# Designing an antibody Fv against ribosomal protein uL24

The target is the bacterial large ribosomal subunit protein uL24.

Target sequence: MAKLKLKSGDSVIVTAGDHKGMEGTVLRVFLEKNKAIVEGVNLVKKHEKPSAANPQGGITEKEAPIHISNLSLKDPKSGEATRVGYKMEGDKKVRFAKKSNQVL

Starting Fv: VH: QVQLVQSGAEVKKPGSSVKVSCKASGGTFSNSAISWVRQAPGQGLEYLGWIGSRYGKTKYNEKFKGRVTITADKSTSTAYMELSSLRSEDTAVYYCARSLGYYYPSSPRFEYWGQGTMVTVSS VL: DVVMTQSPLSLPVTLGQPASISCRSSQSLQDSYGLNSLYWFQQRPGQSPRRLIYKAGFKDSGVPDRFSGSGSGTDFTLKISRVEAEDVGVYYCMQNFRQPATFGQGTKLEIK

Folding the sequences together gives this model.
């Protein structure tokens, strides 16, 4: 099947790895690394040196990227992990949740 | 549906303590964090602290450290906030708020809110 | 503590017209991935706060399309494209990038 194509704003469930069972919204996708940042998933603490963007530095907490192979799209109806299919609506290719047959 | 139901209004004397409960339903309790925020009459919102339901870790606003204690009971899906040594300026509506998918108390996101509990401190 | 400053503090608006609320933080809220830890809440009269926007620009489930958030770093905006009667209330921005989480002073939106 085609590789899962995540978009910012997608609802996902972590299906493998250290964060299995967690859910969240995709905040950012890094296509070249096959990773995404998911709200509330893989939160890490970082010591940040002072910089122009963060003049005070210090300790922050943020979501670190997680590999997209650990993620499944969440079915809009059931709220469970779903496989993704593709179909044409008119001349546009759209994603749909195979579990509920809902367009994603 | 995620819901947070808080205990009823309380009237307390200065120097006493109050313990407000927050019962959560919907979603898995152990996959959430419960935060406490207060609002004095006619004023804005003030963060008190947070408990992560999975690990029981807490984090308090330094302003209230020593006076606030936040706990959770997984078996009843209930969080509690206790504020001691009450003063008249502690008169406020106390809200609990819940964030799903968060286990560490450092980043409260206040996703869902309870109905609020009025605490009045008067002599 | 990170100080959150909202403007205006009072915002009378005619029904059907746009509204815009500004929030400025005393420190950057942007992380190394370009995400901003800035949140917007609505408190209708007599009600609990409700989260509208997370991470500066993401709408919560059930939030009407007329609401949008934008901004980065230290400057953020909540916009309502066409104000409706149900939008009356106080709007708060909040940051959780630095402990403790802190809120802006609130912006009271009223229909004039």
């Amino acid at each position: 099947m085609a590789k899962l194509k995540l978009k910012s704003g997608d609802s996902v469930i972590v299906t493998a790895g250290d964060h299995k069972g967690m859910e969240g919204t995709v905040l950012r996708v890094f296509l070249e690394k096959n990773k995404a940042i998911v709200e509330g998933v893989n939160l890490v603490k970082k010591h940040e040196k002072p910089s122009a963007a963060n003049p005070q530095g210090g300790i922050t907490e943020k979501e670190a990227p997680i590999h997209i192979s650990n993620l499944s799209l969440k079915d809009p109806k059931s709220g469970e992990a779903t496989r993704v299919g593709y179909k044409m609506e008119g001349d546009k290719k759209v994603r749909f949740a195979k579990k509920s047959n809902q367009v994603l | 549906q995620v819901q947070l139901v808080q205990s009823g209004a309380e009237v307390k004397k200065p120097g006493s303590s109050v313990k407000v409960s927050c019962k959560a339903s919907g979603g898995t309790f152990s996959n959430s964090a419960i935060s406490w925020v207060r609002q004095a009459p006619g004023q804005g919102l003030e963060y008190l602290g947070w408990i992560g339901s999975r690990y029981g870790k807490t984090k308090y606003n330094e302003k209230f450290k020593g006076r606030v204690t936040i706990t959770a009971d997984k078996s009843t899906s209930t969080a509690y906030m206790e504020l001691s040594s009450l003063r008249s300026e502690d008169t406020a509506v106390y809200y609990c708020a819940r964030s799903l998918g968060y286990y560490y108390p450092s980043s409260p996101r206040f996703e869902y809110w309870g109905q609020g509990t009025m605490v009045t401190v008067s002599s | 503590d990170v100080v959150m400053t909202q403007s205006p503090l009072s915002l009378p608006v005619t029904l059907g017209q746009p509204a815009s609320i500004s929030c400025r933080s005393s420190q950057s809220l942007q992380d190394s991935y370009g995400l901003n830890s800035l949140y917007w809440f609505q408190q209708r009269p007599g009600q609990s706060p409700r989260r509208l926007i997370y991470k500066a620009g993401f709408k919560d489930s059930g939030v009407p399309d007329r609401f949008s958030g934008s901004g980065s770093g230290t400057d953020f905006t909540l916009k309502i494209s066409r104000v409706e009667a149900e939008d009356v209330g106080v709007y708060y921005c909040m940051q959780n990038f630095r402990q403790p989480a802190t809120f802006g002073q609130g912006t009271k939106l009223e229909i004039k």

All structures and changes in binding described here are computational predictions, and none has been checked by experiment.

## The CDR-H3 loop and its light-chain partners

The first mutant combines H:Ser107→Gly, L:Lys55→Ser and L:Arg98→Lys, and it ranks far worse than the starting design. (H: and L: mark the binder's heavy and light chains, each numbered sequentially; target residues have no prefix.) Originally, H:Ser107 hydrogen-bonds to Glu61, L:Lys55 forms a salt bridge with Glu63, and L:Arg98 bonds to Asn54 and the Gly57 backbone. The mutant cannot be placed reliably on the target, so the damage cannot be traced to any one contact.

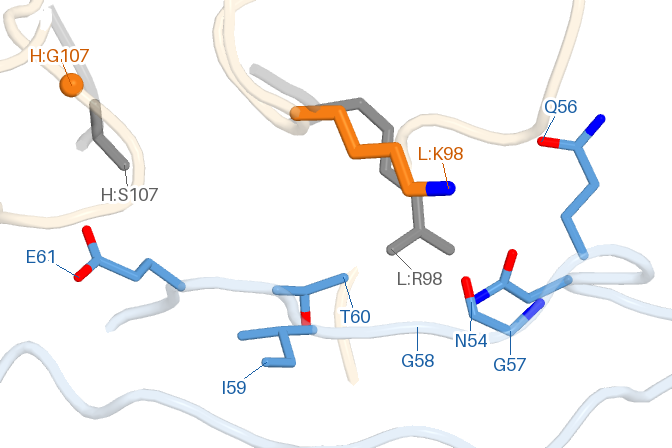
L:Arg98→Lys and H:Ser107→Gly are laid onto the starting pose near Asn54, Gly57 and Glu61, with old side chains gray, new ones orange and target residues blue. The close-ups each come from a single predicted structure, whose polar contacts are dashed; only those that persist from model to model count as bonds in the text.

With H:Tyr102→Arg, H:Ser106→Asn and L:Ser37→Tyr, predicted binding is improved, and all three are carried forward. H:Ser106 simply rested against Glu61, whereas the asparagine hydrogen-bonds to it through both backbone and side chain and also reaches Ile59. L:Tyr37 lies against Lys62, where serine made no lasting contact. These gains plausibly outweigh the loss of H:Tyr102's hydrogen bonds to Glu39 and Gly40, since the arginine only grazes Met22 and Leu43. L:Lys55 also gains a salt bridge to Glu39.

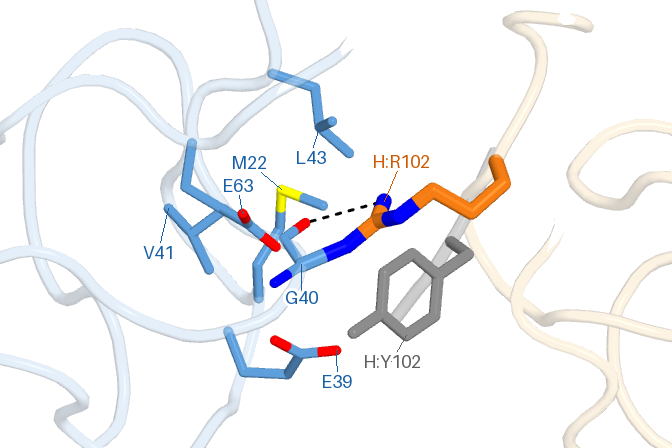
H:Tyr102→Arg is shown among Met22, Glu39, Gly40 and Leu43.

Adding H:Tyr104→Lys and H:Arg109→Glu is predicted to weaken binding. The lysine keeps the tyrosine's contact with Leu43 and pairs with Glu63. However, H:Arg109's salt bridges to Glu39 and Glu63 give way to a carboxylate close to Glu39, and L:Lys55 loses its own bridge to that residue. Repulsion within this acidic patch is the likely cost.

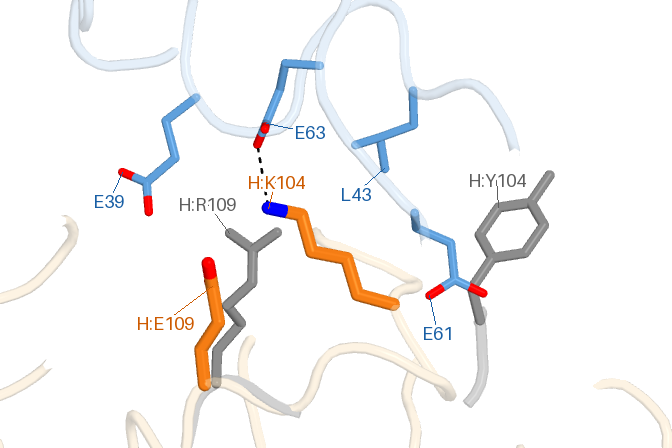
H:Tyr104→Lys and H:Arg109→Glu appear beside Glu39, Leu43, Glu61 and Glu63, with the earlier binder laid onto the new pose.

The pair H:Ser107→Asn and L:Phe58→Arg ranks worse than the best design so far. Both add hydrogen bonds: the asparagine to Glu61, which serine only brushed, and the arginine to Ser8 and the backbone of Val26 and Leu27. In exchange, the phenyl ring's contact with Thr25 disappears, as does the bridge from H:Arg109 to Glu63. New hydrogen bonds may fail to repay such losses because polar groups must shed water to form them.

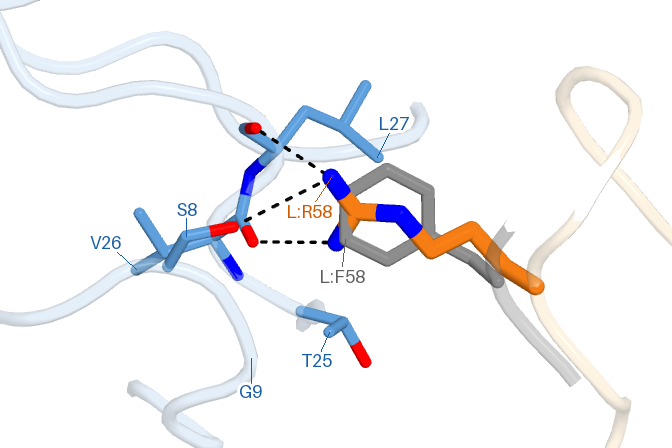
L:Phe58→Arg is shown with Ser8, Thr25, Val26 and Leu27.

## The strand at Thr25 and Leu27, and the surrounding contacts

The mutant with H:Gly101→Gln, L:Leu35→Ile and L:Tyr54→Phe ranks better and becomes the best design so far. Glutamine reaches Met22 and the Glu23 backbone from a position that had no stable contact. Framework residue L:Phe54 gives up the tyrosine's hydrogen bond to Thr25 but lies against Thr25, Leu27 and Glu39, suggesting that the ring matters more than the hydroxyl. L:Ile35 keeps Leu27 and loses Ile37, while L:Tyr37 gains hydrogen bonds to Glu63. The benefit cannot be assigned to a single substitution.

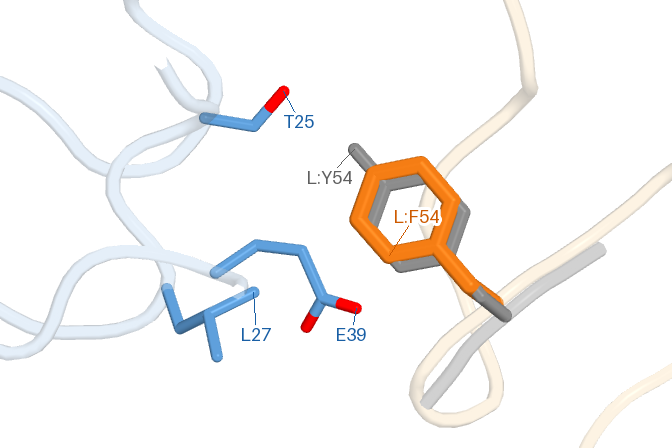
L:Tyr54→Phe is shown beside Thr25, Leu27 and Glu39.

Predicted binding falls sharply with H:Ser107→Arg, L:Tyr33→Ile and L:Phe54→Ser.

Before these changes, the serine sits against Glu61, L:Tyr33 in CDR-L1 covers Phe30, Ile37 and Pro65, and L:Phe54 covers Thr25 and Leu27. Removing two rings probably strips away much of this packing, although no dependable model of the complex is available to confirm it.

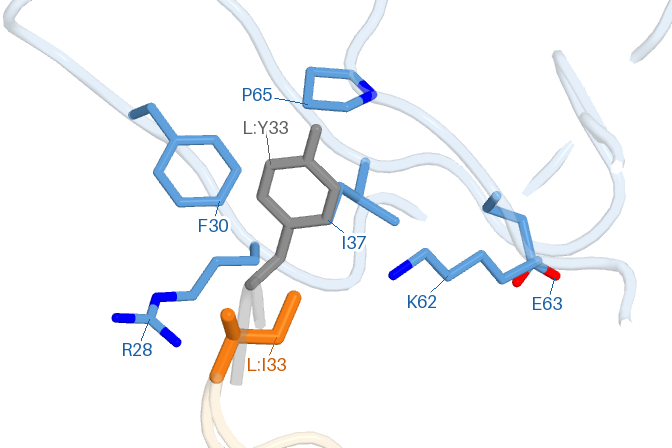
L:Tyr33→Ile is shown with Arg28, Phe30, Ile37 and Pro65.

Together, H:Tyr104→Gly and L:Arg98→Asn are predicted to strengthen binding, and both are kept. The local contacts do not explain this: the tyrosine engaged Leu43 and Glu61, the arginine paired with Glu48 and bonded to Asn54, and their replacements hardly reach the target. Elsewhere, H:Tyr103 settles against Gly40, H:Asn106 bonds to the Ile59 backbone, and L:Ile35 picks up Ile37. Trimming two large side chains may let other residues fit more closely.

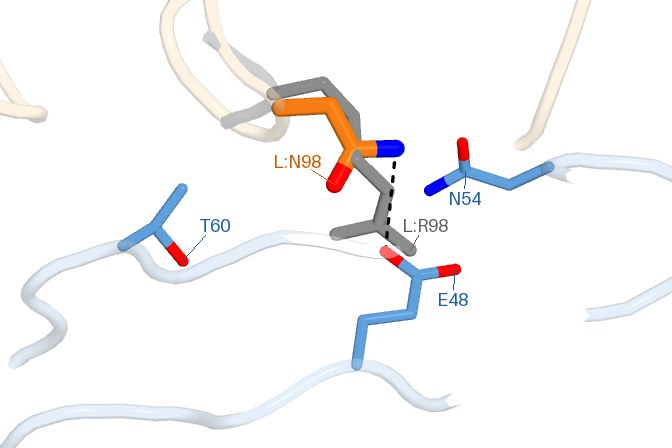
L:Arg98→Asn is shown near Glu48, Asn54 and Thr60.

Two conservative substitutions in CDR-L2, L:Lys55→Arg and L:Phe58→Leu, reduce predicted binding. Lysine bridges both Glu39 and Glu63, but arginine pairs only with Glu63. Phenylalanine spans Gly9, Thr25 and Leu27, but leucine reaches only Leu27. Preserving charge and hydrophobicity seems insufficient when the side chains change shape.

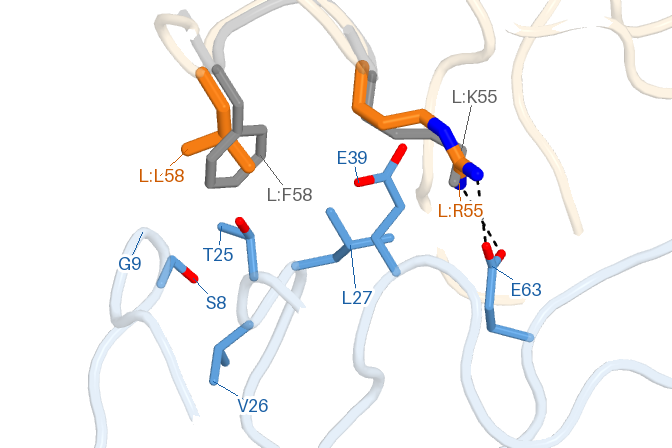
L:Phe58→Leu and L:Lys55→Arg are shown with Gly9, Thr25, Leu27, Glu39 and Glu63.

H:Ser107→Lys with L:Phe58→Ser ranks far worse and yields no trustworthy bound arrangement. In the best design so far, H:Ser107 bonds to the Glu61 backbone and L:Phe58 covers the surface around Leu27. A long lysine may be unable to reproduce that close bond, and serine is probably too small to stand in for the ring.

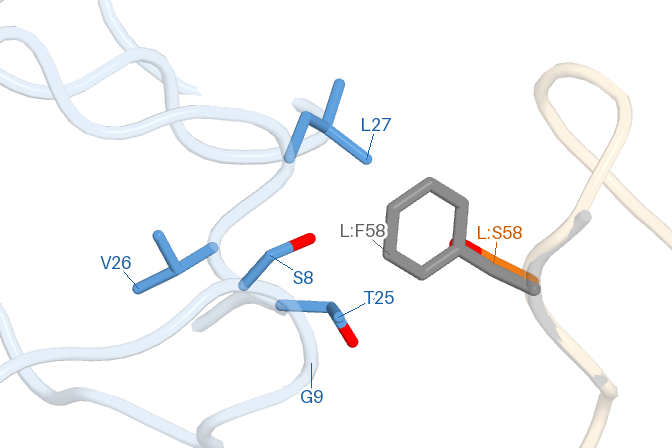
L:Phe58→Ser is laid onto the earlier design's pose beside Gly9, Thr25 and Leu27.

## CDR-L1 and the acidic patch

The substitutions H:Arg109→Tyr and L:Ile35→Asn are predicted to weaken binding greatly. Tyrosine can hydrogen-bond to Glu63, but as a neutral residue it cannot replace arginine's salt bridges to Glu39 and Glu63. Asparagine loses the isoleucine's contact with Ile37 and puts a polar amide against Leu27. Both the charge pairing and the hydrophobic match probably suffer, and renewed contacts from H:Gln101 to Met22 and Glu23 do not compensate.

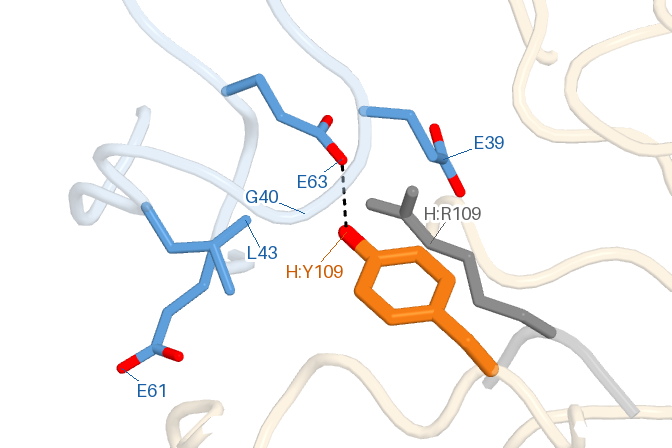
H:Arg109→Tyr is shown among Glu39, Glu61 and Glu63.

A mutant carrying L:Ser32→Arg, L:Ile35→Trp and L:Phe54→Arg ranks far below the best design so far. L:Ser32 only skimmed Lys46, so it had little to lose, whereas L:Ile35 fitted against Leu27 and Ile37, and L:Phe54 against Thr25 and Glu39. A bulky indole and a charged group may disrupt that fit, but this is conjecture because the mutant's position on the target is uncertain.

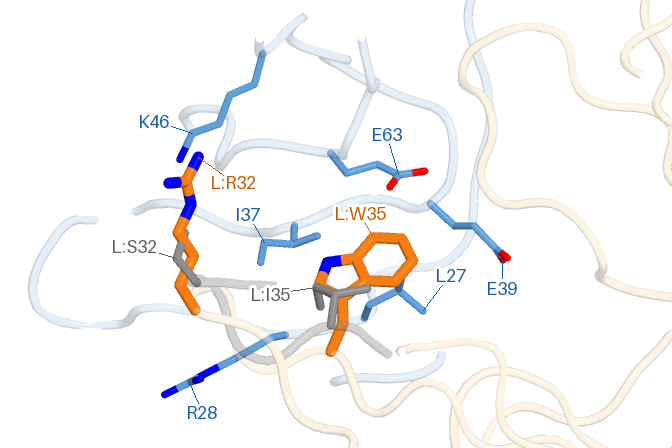
L:Ile35→Trp and L:Ser32→Arg are shown with Leu27, Ile37 and Lys46.

When H:Ser107→Arg accompanies L:Ile35→Tyr, predicted binding is greatly reduced. Arginine loses the serine's bond to the Glu61 backbone and makes only glancing contact with Thr60 and Glu61. Tyrosine retains Leu27 but not Ile37. The binder shifts on the target, and H:Arg102 loses its contacts with Met22 and Gly40, consistent with too little room for a larger residue at one or both sites.

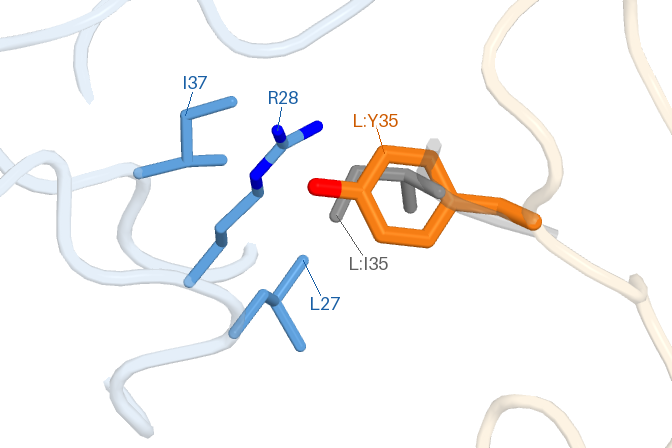
L:Ile35→Tyr is shown beside Leu27, Arg28 and Ile37.

## The strand from Ile59 to Glu63 and its flanks

Combining the reversions H:Asn106→Ser and L:Phe54→Tyr with L:Asn98→Gln gives a mutant that ranks worse. The tyrosine recovers its bond to Thr25, and glutamine bonds to Glu48 and Asn54, which the shorter asparagine scarcely reached. Serine, however, surrenders H:Asn106's network along Ile59, Thr60 and Glu61, leaving only a faint contact with Glu61. That network appears to be worth more than the light-chain gains.

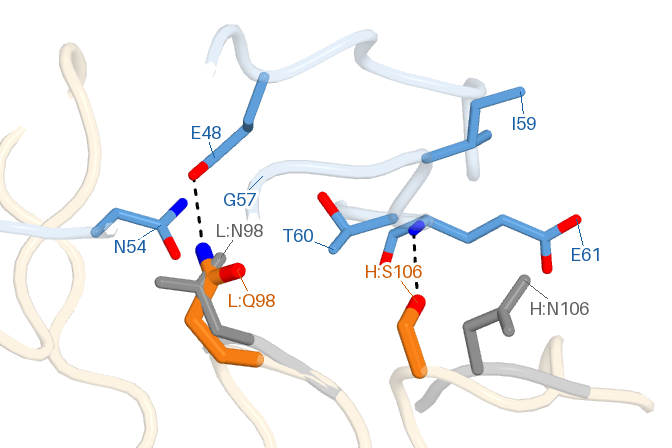
H:Asn106→Ser and L:Asn98→Gln are shown with Glu48, Asn54, Ile59 and Glu61.

H:Gly104→Lys, L:Phe58→Arg and L:Asn96→His together cause a large drop in predicted binding. The lysine finds no stable partner, although glycine lay near Glu61. The arginine touches Ser8 in place of the ring's Gly9, Thr25 and Leu27. Histidine adds a contact with Thr60, but H:Arg102 and H:Tyr103 both lose Gly40, so the damage seems to involve both chains.

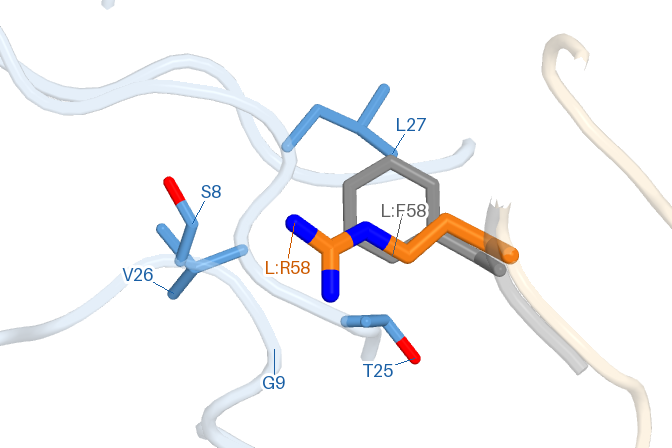
L:Phe58→Arg is shown near Ser8, Gly9, Thr25 and Leu27.

The light-chain mutant L:Tyr37→Asn, L:Phe54→Val and L:Gln99→Leu ranks worse. Asparagine, presumably too short, loses the tyrosine's contact with Lys62 and its hydrogen bonds to Glu63. Valine keeps Glu39 but not Thr25, and leucine has no side-chain donor to replace the glutamine's bond to the Ile59 backbone. Although some hydrogen bonds form elsewhere, H:Asn106 and H:Ser107 lose theirs to Glu61.

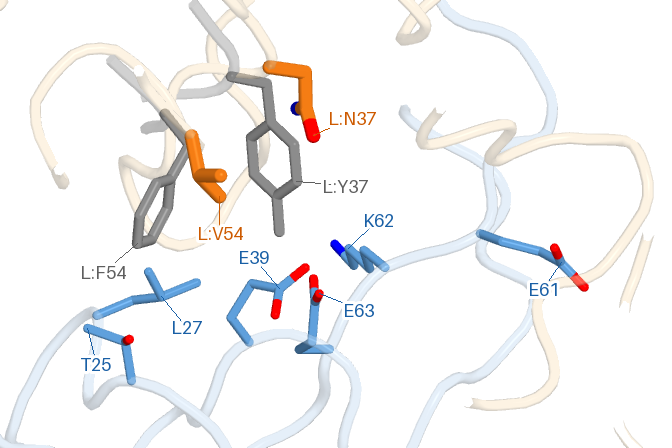
L:Phe54→Val and L:Tyr37→Asn are shown with Thr25, Glu39, Lys62 and Glu63.

With H:Arg102→His, H:Ser107→Gly and L:Phe58→Pro, binding is predicted to be much weaker. Histidine loses the arginine's contact with Met22 and its bond to the Gly40 backbone, glycine lets go of Glu61, and proline only brushes the Thr25 and Leu27 surface that phenylalanine covered. The binder also moves, separating H:Asn106 from Glu61, perhaps because several supports are loosened at once.

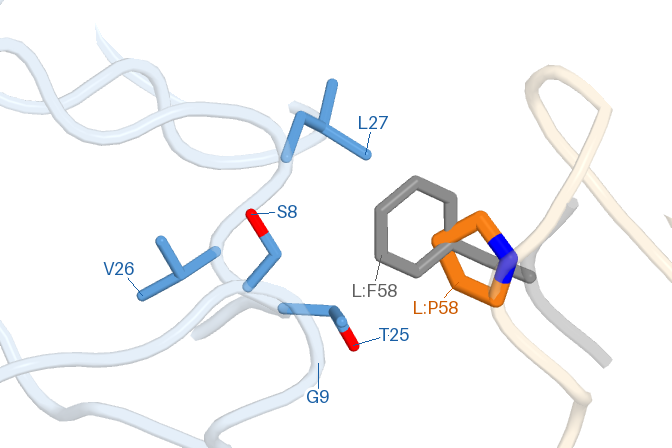
L:Phe58→Pro is shown beside Gly9, Thr25 and Leu27.

The combination of H:Asn106→Leu, L:Asp31→Arg and L:Lys55→Tyr ranks far worse. Leucine still lies along Ile59, Thr60 and Glu61, but makes none of the asparagine's hydrogen bonds. Tyrosine exchanges the lysine's salt bridges for packing and a hydrogen bond to Glu63, and H:Arg109 loses its bridge to Glu39, which now lies close to the like charge of H:Glu111. L:Arg31 engages Glu48, Thr60 and Lys62, far more than aspartate did, yet apparently cannot offset these losses.

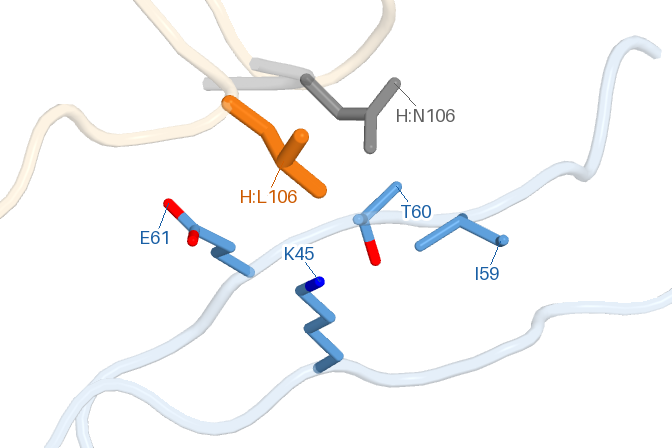
H:Asn106→Leu is shown with Ile59, Thr60 and Glu61.

## The interface as a whole

The best design overall carries H:Gly101→Gln, H:Tyr102→Arg, H:Tyr104→Gly, H:Ser106→Asn, L:Leu35→Ile, L:Ser37→Tyr, L:Tyr54→Phe and L:Arg98→Asn. It ranks far better than the start, and its interface is predicted with confidence.

Final Fv: VH: QVQLVQSGAEVKKPGSSVKVSCKASGGTFSNSAISWVRQAPGQGLEYLGWIGSRYGKTKYNEKFKGRVTITADKSTSTAYMELSSLRSEDTAVYYCARSLQRYGPNSPRFEYWGQGTMVTVSS VL: DVVMTQSPLSLPVTLGQPASISCRSSQSLQDSYGINYLYWFQQRPGQSPRRLIFKAGFKDSGVPDRFSGSGSGTDFTLKISRVEAEDVGVYYCMQNFNQPATFGQGTKLEIK

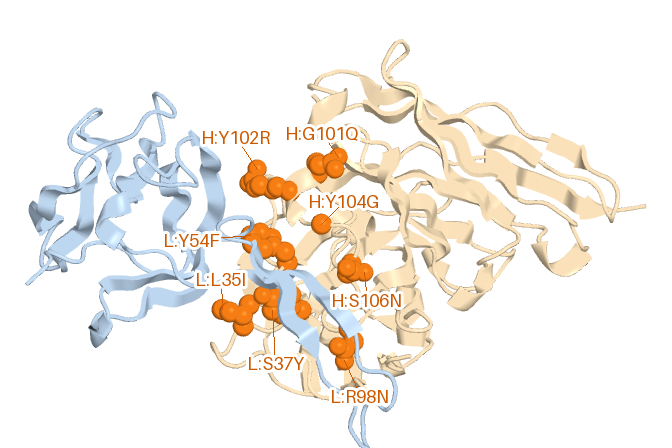
The whole final complex shows the target in pale blue and the binder in pale orange, with side chains that differ from the start as orange spheres.

Because every mutant changes several residues, preferences at single positions are inferences. Along the strand from Ile59 to Glu63, the predictions favor hydrogen-bonding partners for both backbone and side chains: amides at H:Asn106 and L:Gln99, a small hydroxyl at H:Ser107, and the longer reach of L:Tyr37. For the acidic pair Glu39 and Glu63, they favor the positive charges of H:Arg109 and L:Lys55.

On the less polar surface, the predictions favor aromatic rings, with L:Phe54 against Thr25, L:Phe58 across Gly9, Thr25 and Leu27, and L:Tyr33 on Phe30, Ile37 and Pro65. A medium-sized aliphatic residue, L:Ile35, suits Leu27 and Ile37. H:Arg102 and H:Tyr103 hold the region around Gly40, while H:Gly104 and L:Asn98 can stay small.

The predictions disfavor an acidic or neutral residue facing the glutamate pair, any of the tested replacements for H:Ser107 or L:Phe58, bulky or polar substitutes for L:Ile35, and loss of the ring at L:Phe54. They also disfavor new peripheral contacts that come at the expense of the central hydrogen bonds and salt bridges.